How can one antibody surface suit a site where greasy and charged groups lie side by side? The citrate lyase acyl carrier protein from Tissierellia offers strands on which methionine, valine and isoleucine mingle with threonines, acids and lysine, along with a helix bearing further charges. A binder has to cover the nonpolar parts while giving partners to any polar groups it removes from water. All structures and binding effects here are computed, not measured, and may be mistaken.

The target sequence is: MTITCGYERKSDCVVTVMLTDGDIDIEIYSKIEKLFGNQMRNAVKGGAEDLGVKGAKIIVNDFGALDFVIKARTKTALREAMSRRG

The starting antibody Fv is: VH: EVQLQQSGPGLVKPSQTLSLTCAISGDSVTKKYRWWNWIRQSPSRGLEWLGRTSAGKRVLNDYAVSVKSRITINPDTSKNQFSLQLNSVTPEDTAVYYCARDLRSKKFPFIPTGLDVWGQGTMVTVSS VL: QAVVTQPASVSGSPGQSITISCTGTSSGVVTYNNFSWYQQHPGKAPKLIIYENSKRPSGISYRFSGSKSGNTASLTISGLQAEDEANYYCSSFRSELSFGGGTKVTVL

Predicted starting complex, target first:
Amino acid sequence: MTITCGYERKSDCVVTVMLTDGDIDIEIYSKIEKLFGNQMRNAVKGGAEDLGVKGAKIIVNDFGALDFVIKARTKTALREAMSRRG
Amino acid sequence: EVQLQQSGPGLVKPSQTLSLTCAISGDSVTKKYRWWNWIRQSPSRGLEWLGRTSAGKRVLNDYAVSVKSRITINPDTSKNQFSLQLNSVTPEDTAVYYCARDLRSKKFPFIPTGLDVWGQGTMVTVSS
Amino acid sequence: QAVVTQPASVSGSPGQSITISCTGTSSGVVTYNNFSWYQQHPGKAPKLIIYENSKRPSGISYRFSGSKSGNTASLTISGLQAEDEANYYCSSFRSELSFGGGTKVTVL
């Protein structure tokens, strides 16, 4: 099951998640990834931690999103994935 | 030219495991974020997506909820193939089974784009 | 409940244009929504004719065009020919890949 949350528009992001049996594996696509990639990864990790998710592949396509937007989209996508898993 | 060649038995008894293989030529099963799919078709259910696999650095599997407790899709990198196993079959699993490749999207690698190459199909009957 | 819905049949005369609609029937937090279309002749595997709402793979006639408005996709076949008589399936992604029930196109 693959869940996608967000929009390809200015100041937003598209977060795509798939629950897995491993660890949290994050991939960031952003024009500013070299400067702010760790902040973006921390936002994603924080969202997963808030929900107790231990294993997921998470892809972020960033279009200028603030960290709290990335975290919110991540949590929304993960909640939906968890809900559909059972 | 990419081609998918299916193989496996066409008759399976109830409660047994349906097992099919899809051989790939002209492409590689190991390409990152290249998705390899299984689909089935029956008169009662129409076209039904069963699941997909991507065999890059880490194998990722994505299964339809309706079959997730019974299905396994495995890439075989040494033979450039991927397989379908469906456990505990019933007559309702009778269908034509297809393997298919998804067009790869570099921008959204997990979002299906379109199934551009299909295997020839395998009629599988589940009957005593 | 089916994720996508399409009419069971559509007919047209040679040379005319026909349009098949495909409407998503479920909603949720999933907001990314692209449609693809497949043609299937009897005894053959489906063939991709439209992806990403409106794009044609190499080798697909310009007579096939696709569009999307909101949660509804449309496939238009212009200059209808006898060989276009087939089943047509839309497909979309919500959390899994889903196919519509298919539309039988009849050329009169």

Residues are numbered sequentially along each chain, and the antibody's are marked heavy or light. Each design makes a substitution in the template, meaning the best design so far.

Could light S95G, in CDR-L3, boost the binder's affinity for the target? Yes, it is predicted to boost binding. Light Ser95 packs against and hydrogen-bonds to target Arg84, while its backbone pairs with that of target Thr2. Glycine keeps only the backbone pairing, but the backbone of light Arg94 now bonds to target Arg84, and light Glu96 settles against target Met1. Removing the side chain may let the loop fit more closely. This design becomes the template.

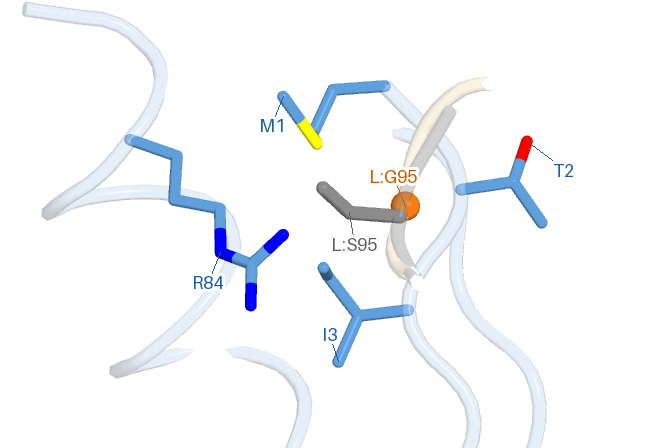
Light S95G beside target Met1, Thr2, Ile3 and Arg84, with the old side chain in gray, the new residue in orange and the target's residues in blue. These views use one predicted model apiece and draw its polar contacts as dashes; the text goes by what most predictions agree on, which may be fewer bonds.

Would you expect heavy F110V, in CDR-H3, to help this binder engage the target? No, modelled engagement seems about the same. Heavy Phe110 spreads over target Thr2, Thr16, Met18, Lys57 and Ile59, whereas valine reaches only Thr16 and Ile59. That smaller footprint appears sufficient, which suggests the aromatic ring is dispensable. The template keeps phenylalanine.

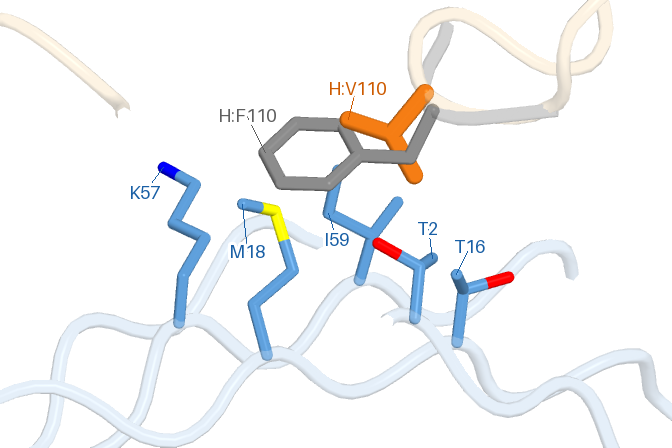
Heavy F110V with target Thr2, Thr16, Met18, Lys57 and Ile59.

Assuming the heavy R52P variant were built, would it beat the template at binding? Probably not; it is predicted to fall far short. Heavy Arg52, in CDR-H2, hydrogen-bonds to target Thr2. The proline design cannot be placed reliably on the target, so its contacts are unknown. Proline lacks arginine's hydrogen-bond donors and constrains the backbone, and either could matter. Arginine stays.

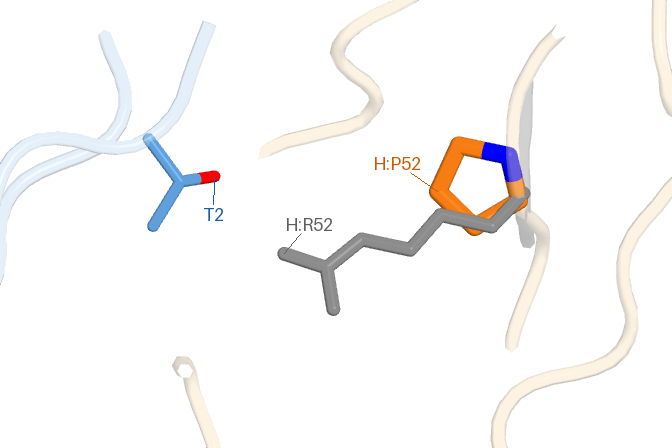
Heavy R52P, laid onto the template's pose, near target Thr2.

If we make heavy Y33F, in CDR-H1, do we lose affinity? Yes, predicted affinity falls sharply. Heavy Tyr33 hydrogen-bonds to target Glu27 and Lys57 and rests against the glutamate, while phenylalanine holds no lasting contact. Since the two differ only by a hydroxyl, that group probably anchors the ring, being able both to donate to an acid and to accept from a lysine. Tyrosine is retained.

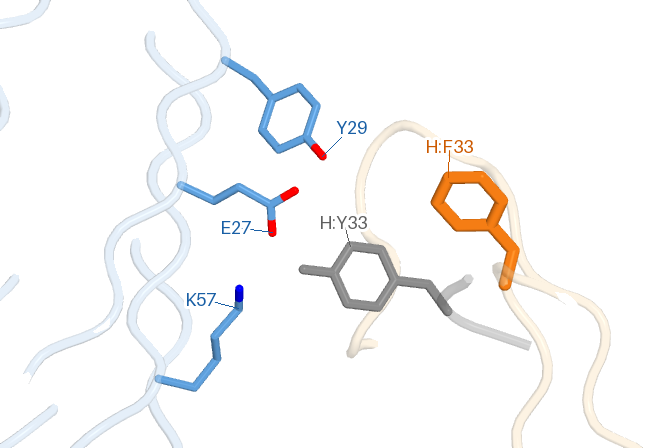
Heavy Y33F with target Glu27, Tyr29 and Lys57.

Could heavy R52K strengthen the binder's hold? No, it is expected to reduce binding greatly. Lysine keeps the positive charge but loses the hydrogen bond to target Thr2, merely brushing that residue and Met18. A new bond from heavy Asp62 to the backbone of target Thr2 does not compensate. The reach and shape of arginine's flat guanidinium group seem to matter beyond its charge, and the template is unchanged.

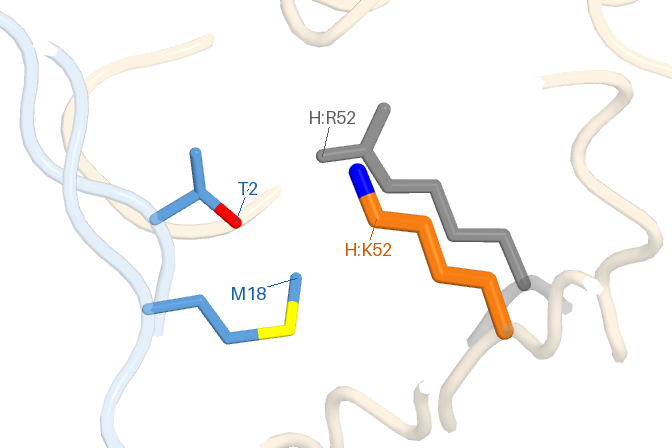
Heavy R52K near target Thr2 and Met18.

Would you expect heavy L60N, in CDR-H2, to help engagement? No, the prediction is that it hinders engagement severely. Heavy Leu60 only grazes target Met18, and asparagine similarly grazes Met18 and Lys57. The larger change is at heavy Tyr33, which loses its hold on target Glu27 and Lys57. Leucine may therefore support the neighbouring loop in a way that a small polar amide cannot, and it remains in place.

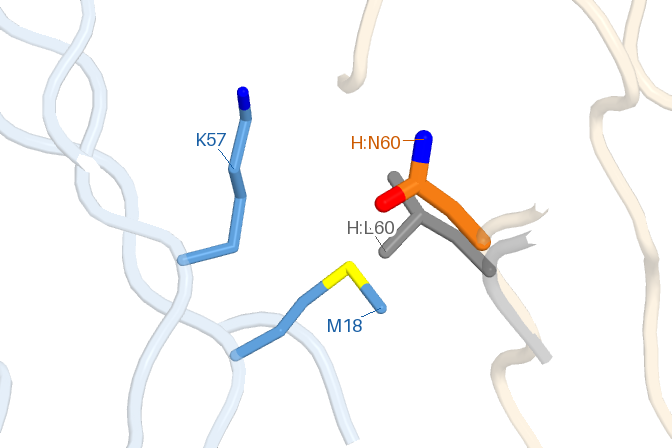
Heavy L60N with target Met18 and Lys57.

If light T31K were built into CDR-L1, would it outbind the template? Probably not; its computed binding is weaker. Light Thr31 hydrogen-bonds to the backbones of target Thr4 and Gly6 and lies against Tyr7. Lysine keeps just a faint contact with target Thr4. A long, positive side chain may be a poor match for this stretch of the target, and the substitution is dropped.

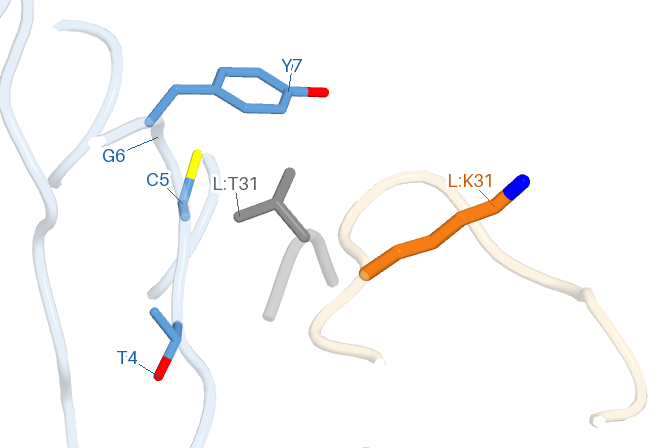
Light T31K alongside target Thr4, Cys5, Gly6 and Tyr7.

If we make heavy V59I, in CDR-H2, do we lose affinity? No, predicted affinity is roughly kept. Neither valine nor isoleucine makes persistent contact with the target. Both are branched and nonpolar, so the extra carbon is plausibly absorbed without disturbing the interface. The template keeps valine.

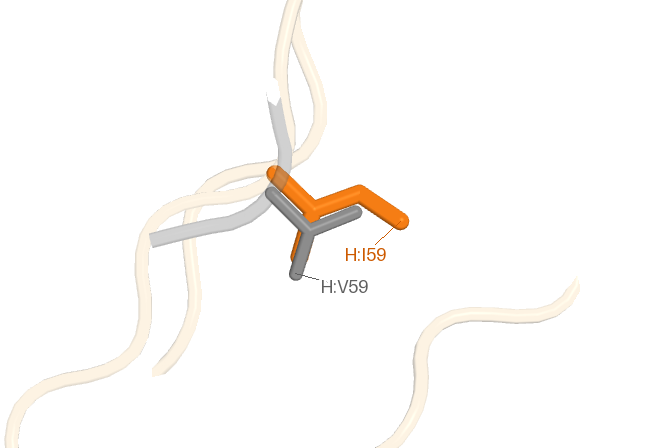
Heavy V59I, with no target residue close enough to be drawn.

Could light G95Q boost binding? No, modelled binding drops steeply. Glutamine presses against target Ile3 and Arg84, but the backbone pairing of light Gly95 with target Thr2 disappears. CDR-L1 also suffers, as light Val29, Val30 and Tyr32 lose their packing against target Thr76, Ile3 and Thr4, respectively. With glycine ahead of serine and glutamine far behind, bulk here seems to wedge the light chain away. Glycine stays.

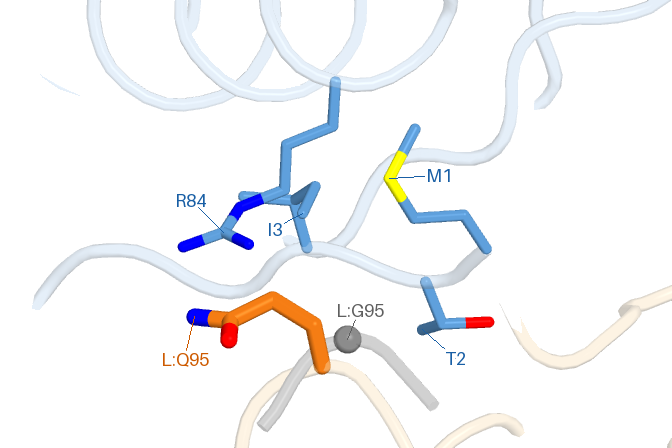
Light G95Q with target Met1, Thr2, Ile3 and Arg84.

Would you expect light F93P, in CDR-L3, to help the binder engage? No, it is predicted to be a major hindrance. Light Phe93 lies against target Thr2, and proline finds no stable contact. The backbone bonds from light Arg94 to target Arg84 and from light Gly95 to target Thr2 vanish, as does the packing of light Val30 on target Ile3. Although light Tyr32 gains contact with target Val14, proline probably distorts the loop, and it is not adopted.

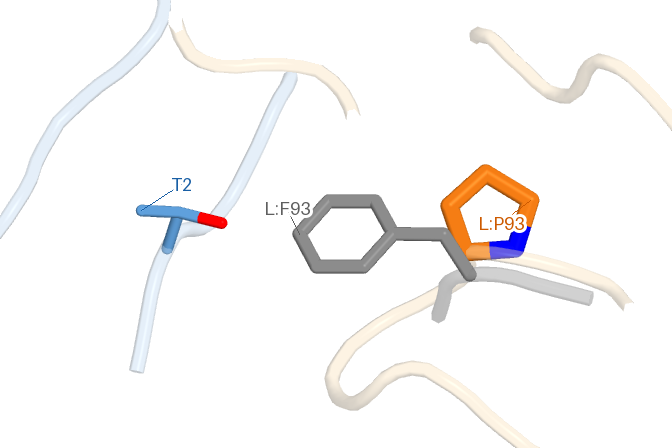
Light F93P beside target Thr2.

Assuming the light R94Q variant were built, would it beat the template? Probably not; they are computed to be about even. This CDR-L3 position bonds to target Arg84 through its backbone, which glutamine does too, so the side chain appears to matter little. Light Tyr32 picks up packing against target Val14 without evident benefit. The template keeps arginine.

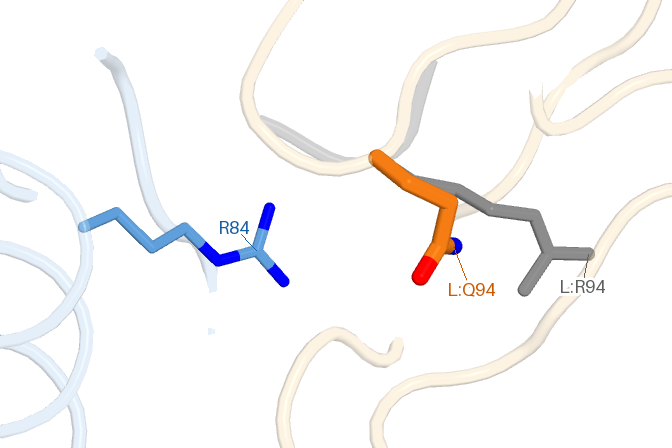
Light R94Q beside target Arg84.

If we make heavy F110L, do we lose affinity? No, we are predicted to gain it. Leucine gives up the ring's contacts with target Thr2 and Met18 but keeps Thr16, Ile59 and, unlike valine, Lys57. Heavy Tyr33 now also packs against target Lys57, and heavy Arg58 against target Asp25. Leucine may be long enough to cover the patch yet compact enough to let other residues close in. This design becomes the template, carrying light S95G with it.

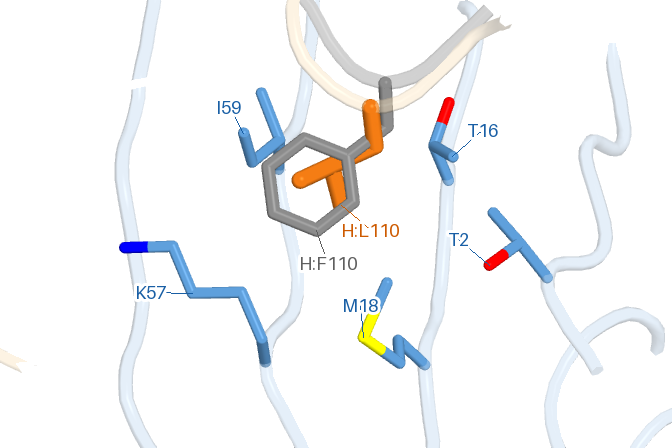
Heavy F110L with target Thr2, Thr16, Met18, Lys57 and Ile59.

Could light T31D tighten the binder's grip? No, binding is expected to stay about level. In this template light Thr31 bonds to the backbone of target Gly6 and packs against Gly6 and Tyr7, whereas aspartate only skims target Thr4. Lysine gives up similar contacts and fares worse, so contacts alone do not explain the difference; size or charge might. Threonine is retained.

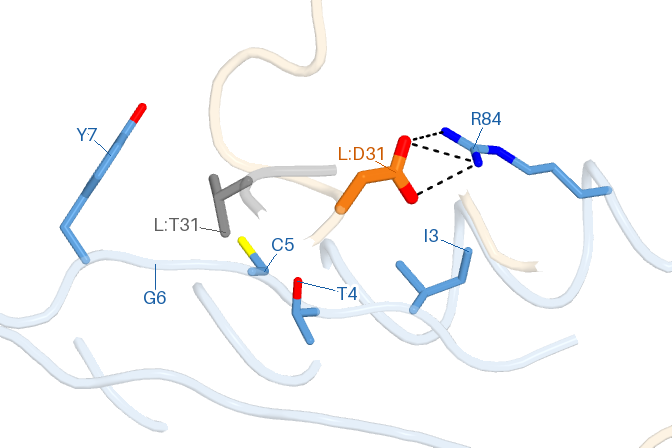
Light T31D with target Ile3 through Tyr7 and Arg84.

Would you expect heavy R58Q, in CDR-H2, to aid engagement? No, predicted engagement is essentially unaffected. Heavy Arg58 forms salt bridges with target Asp23 and Asp25, while glutamine makes only glancing contact with Thr20 and Asp25. The bridges may earn little more than the cost of stripping water from their charges. The template stays as it is.

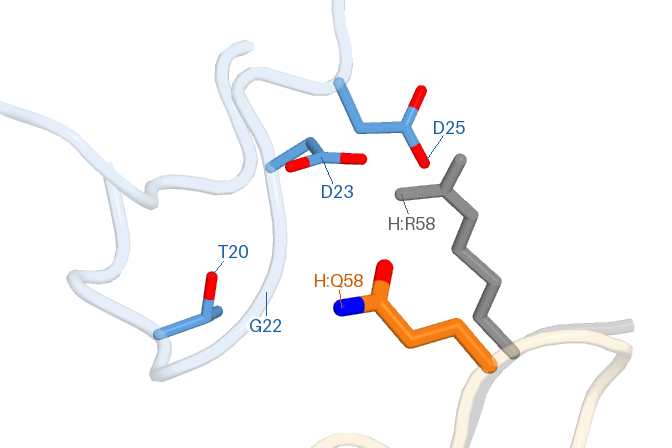
Heavy R58Q near target Thr20, Gly22, Asp23 and Asp25.

Would a design carrying light F93N surpass the template? Probably not; its modelled binding is far weaker. Asparagine loses the ring's packing against target Thr2 and makes no steady contact of its own. Heavy Lys32 and Tyr33 both let go of target Glu27, although heavy Val65 gains contact with target Met1. Together with the proline result, this suggests that the large nonpolar ring helps seat the whole Fv. Phenylalanine stays.

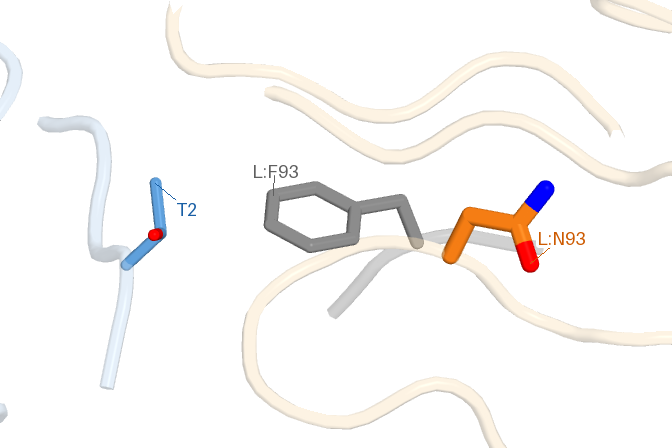
Light F93N beside target Thr2.

If we make heavy Y33K, do we give up affinity? Yes, computed affinity falls. Heavy Tyr33 bonds to target Glu27 and Lys57 and packs against both and Ile59. Lysine could in principle pair with the glutamate, yet it forms no lasting contact, and the salt bridge from heavy Lys32 to target Glu27 is lost too. As with phenylalanine, what seems to be missing is a hydroxyl held on a rigid ring. The substitution is set aside.

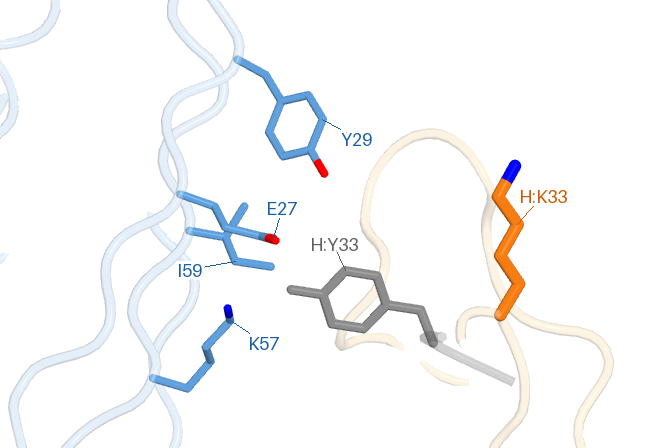
Heavy Y33K with target Glu27, Tyr29, Lys57 and Ile59.

The best design overall combines light S95G with heavy F110L. It is predicted to bind far better than the starting antibody, and its interface is modelled with confidence.

Its sequence is: VH: EVQLQQSGPGLVKPSQTLSLTCAISGDSVTKKYRWWNWIRQSPSRGLEWLGRTSAGKRVLNDYAVSVKSRITINPDTSKNQFSLQLNSVTPEDTAVYYCARDLRSKKFPLIPTGLDVWGQGTMVTVSS VL: QAVVTQPASVSGSPGQSITISCTGTSSGVVTYNNFSWYQQHPGKAPKLIIYENSKRPSGISYRFSGSKSGNTASLTISGLQAEDEANYYCSSFRGELSFGGGTKVTVL

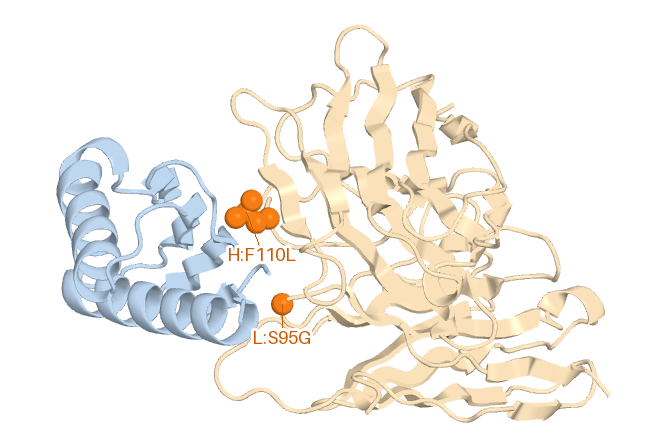
The whole final complex, with the target in pale blue, the binder in pale orange and the changed residues, light S95G and heavy F110L, as orange spheres.

For this target, the predictions favor precisely placed polar groups around a modest nonpolar patch. On the heavy chain, that means Tyr33 bridging target Glu27 and Lys57, Arg52 reaching target Thr2, and a medium aliphatic residue, Leu110, covering target Thr16, Lys57 and Ile59, with heavy Leu60 as a likely support. On the light chain, they favor the ring of Phe93 against target Thr2 and a glycine at position 95, whose backbone pairs with the same residue.

There is some latitude at heavy positions 58 and 59 and light position 94, and light position 31 accepts threonine or aspartate. The predictions argue against bulk at light 95, lysine at light 31, asparagine at heavy 60 or light 93, and proline at heavy 52 or light 93. They also disfavor lysine or phenylalanine for heavy Tyr33 and lysine for heavy Arg52, where even a close chemical relative gives up the hydrogen bonds that these sites appear to need.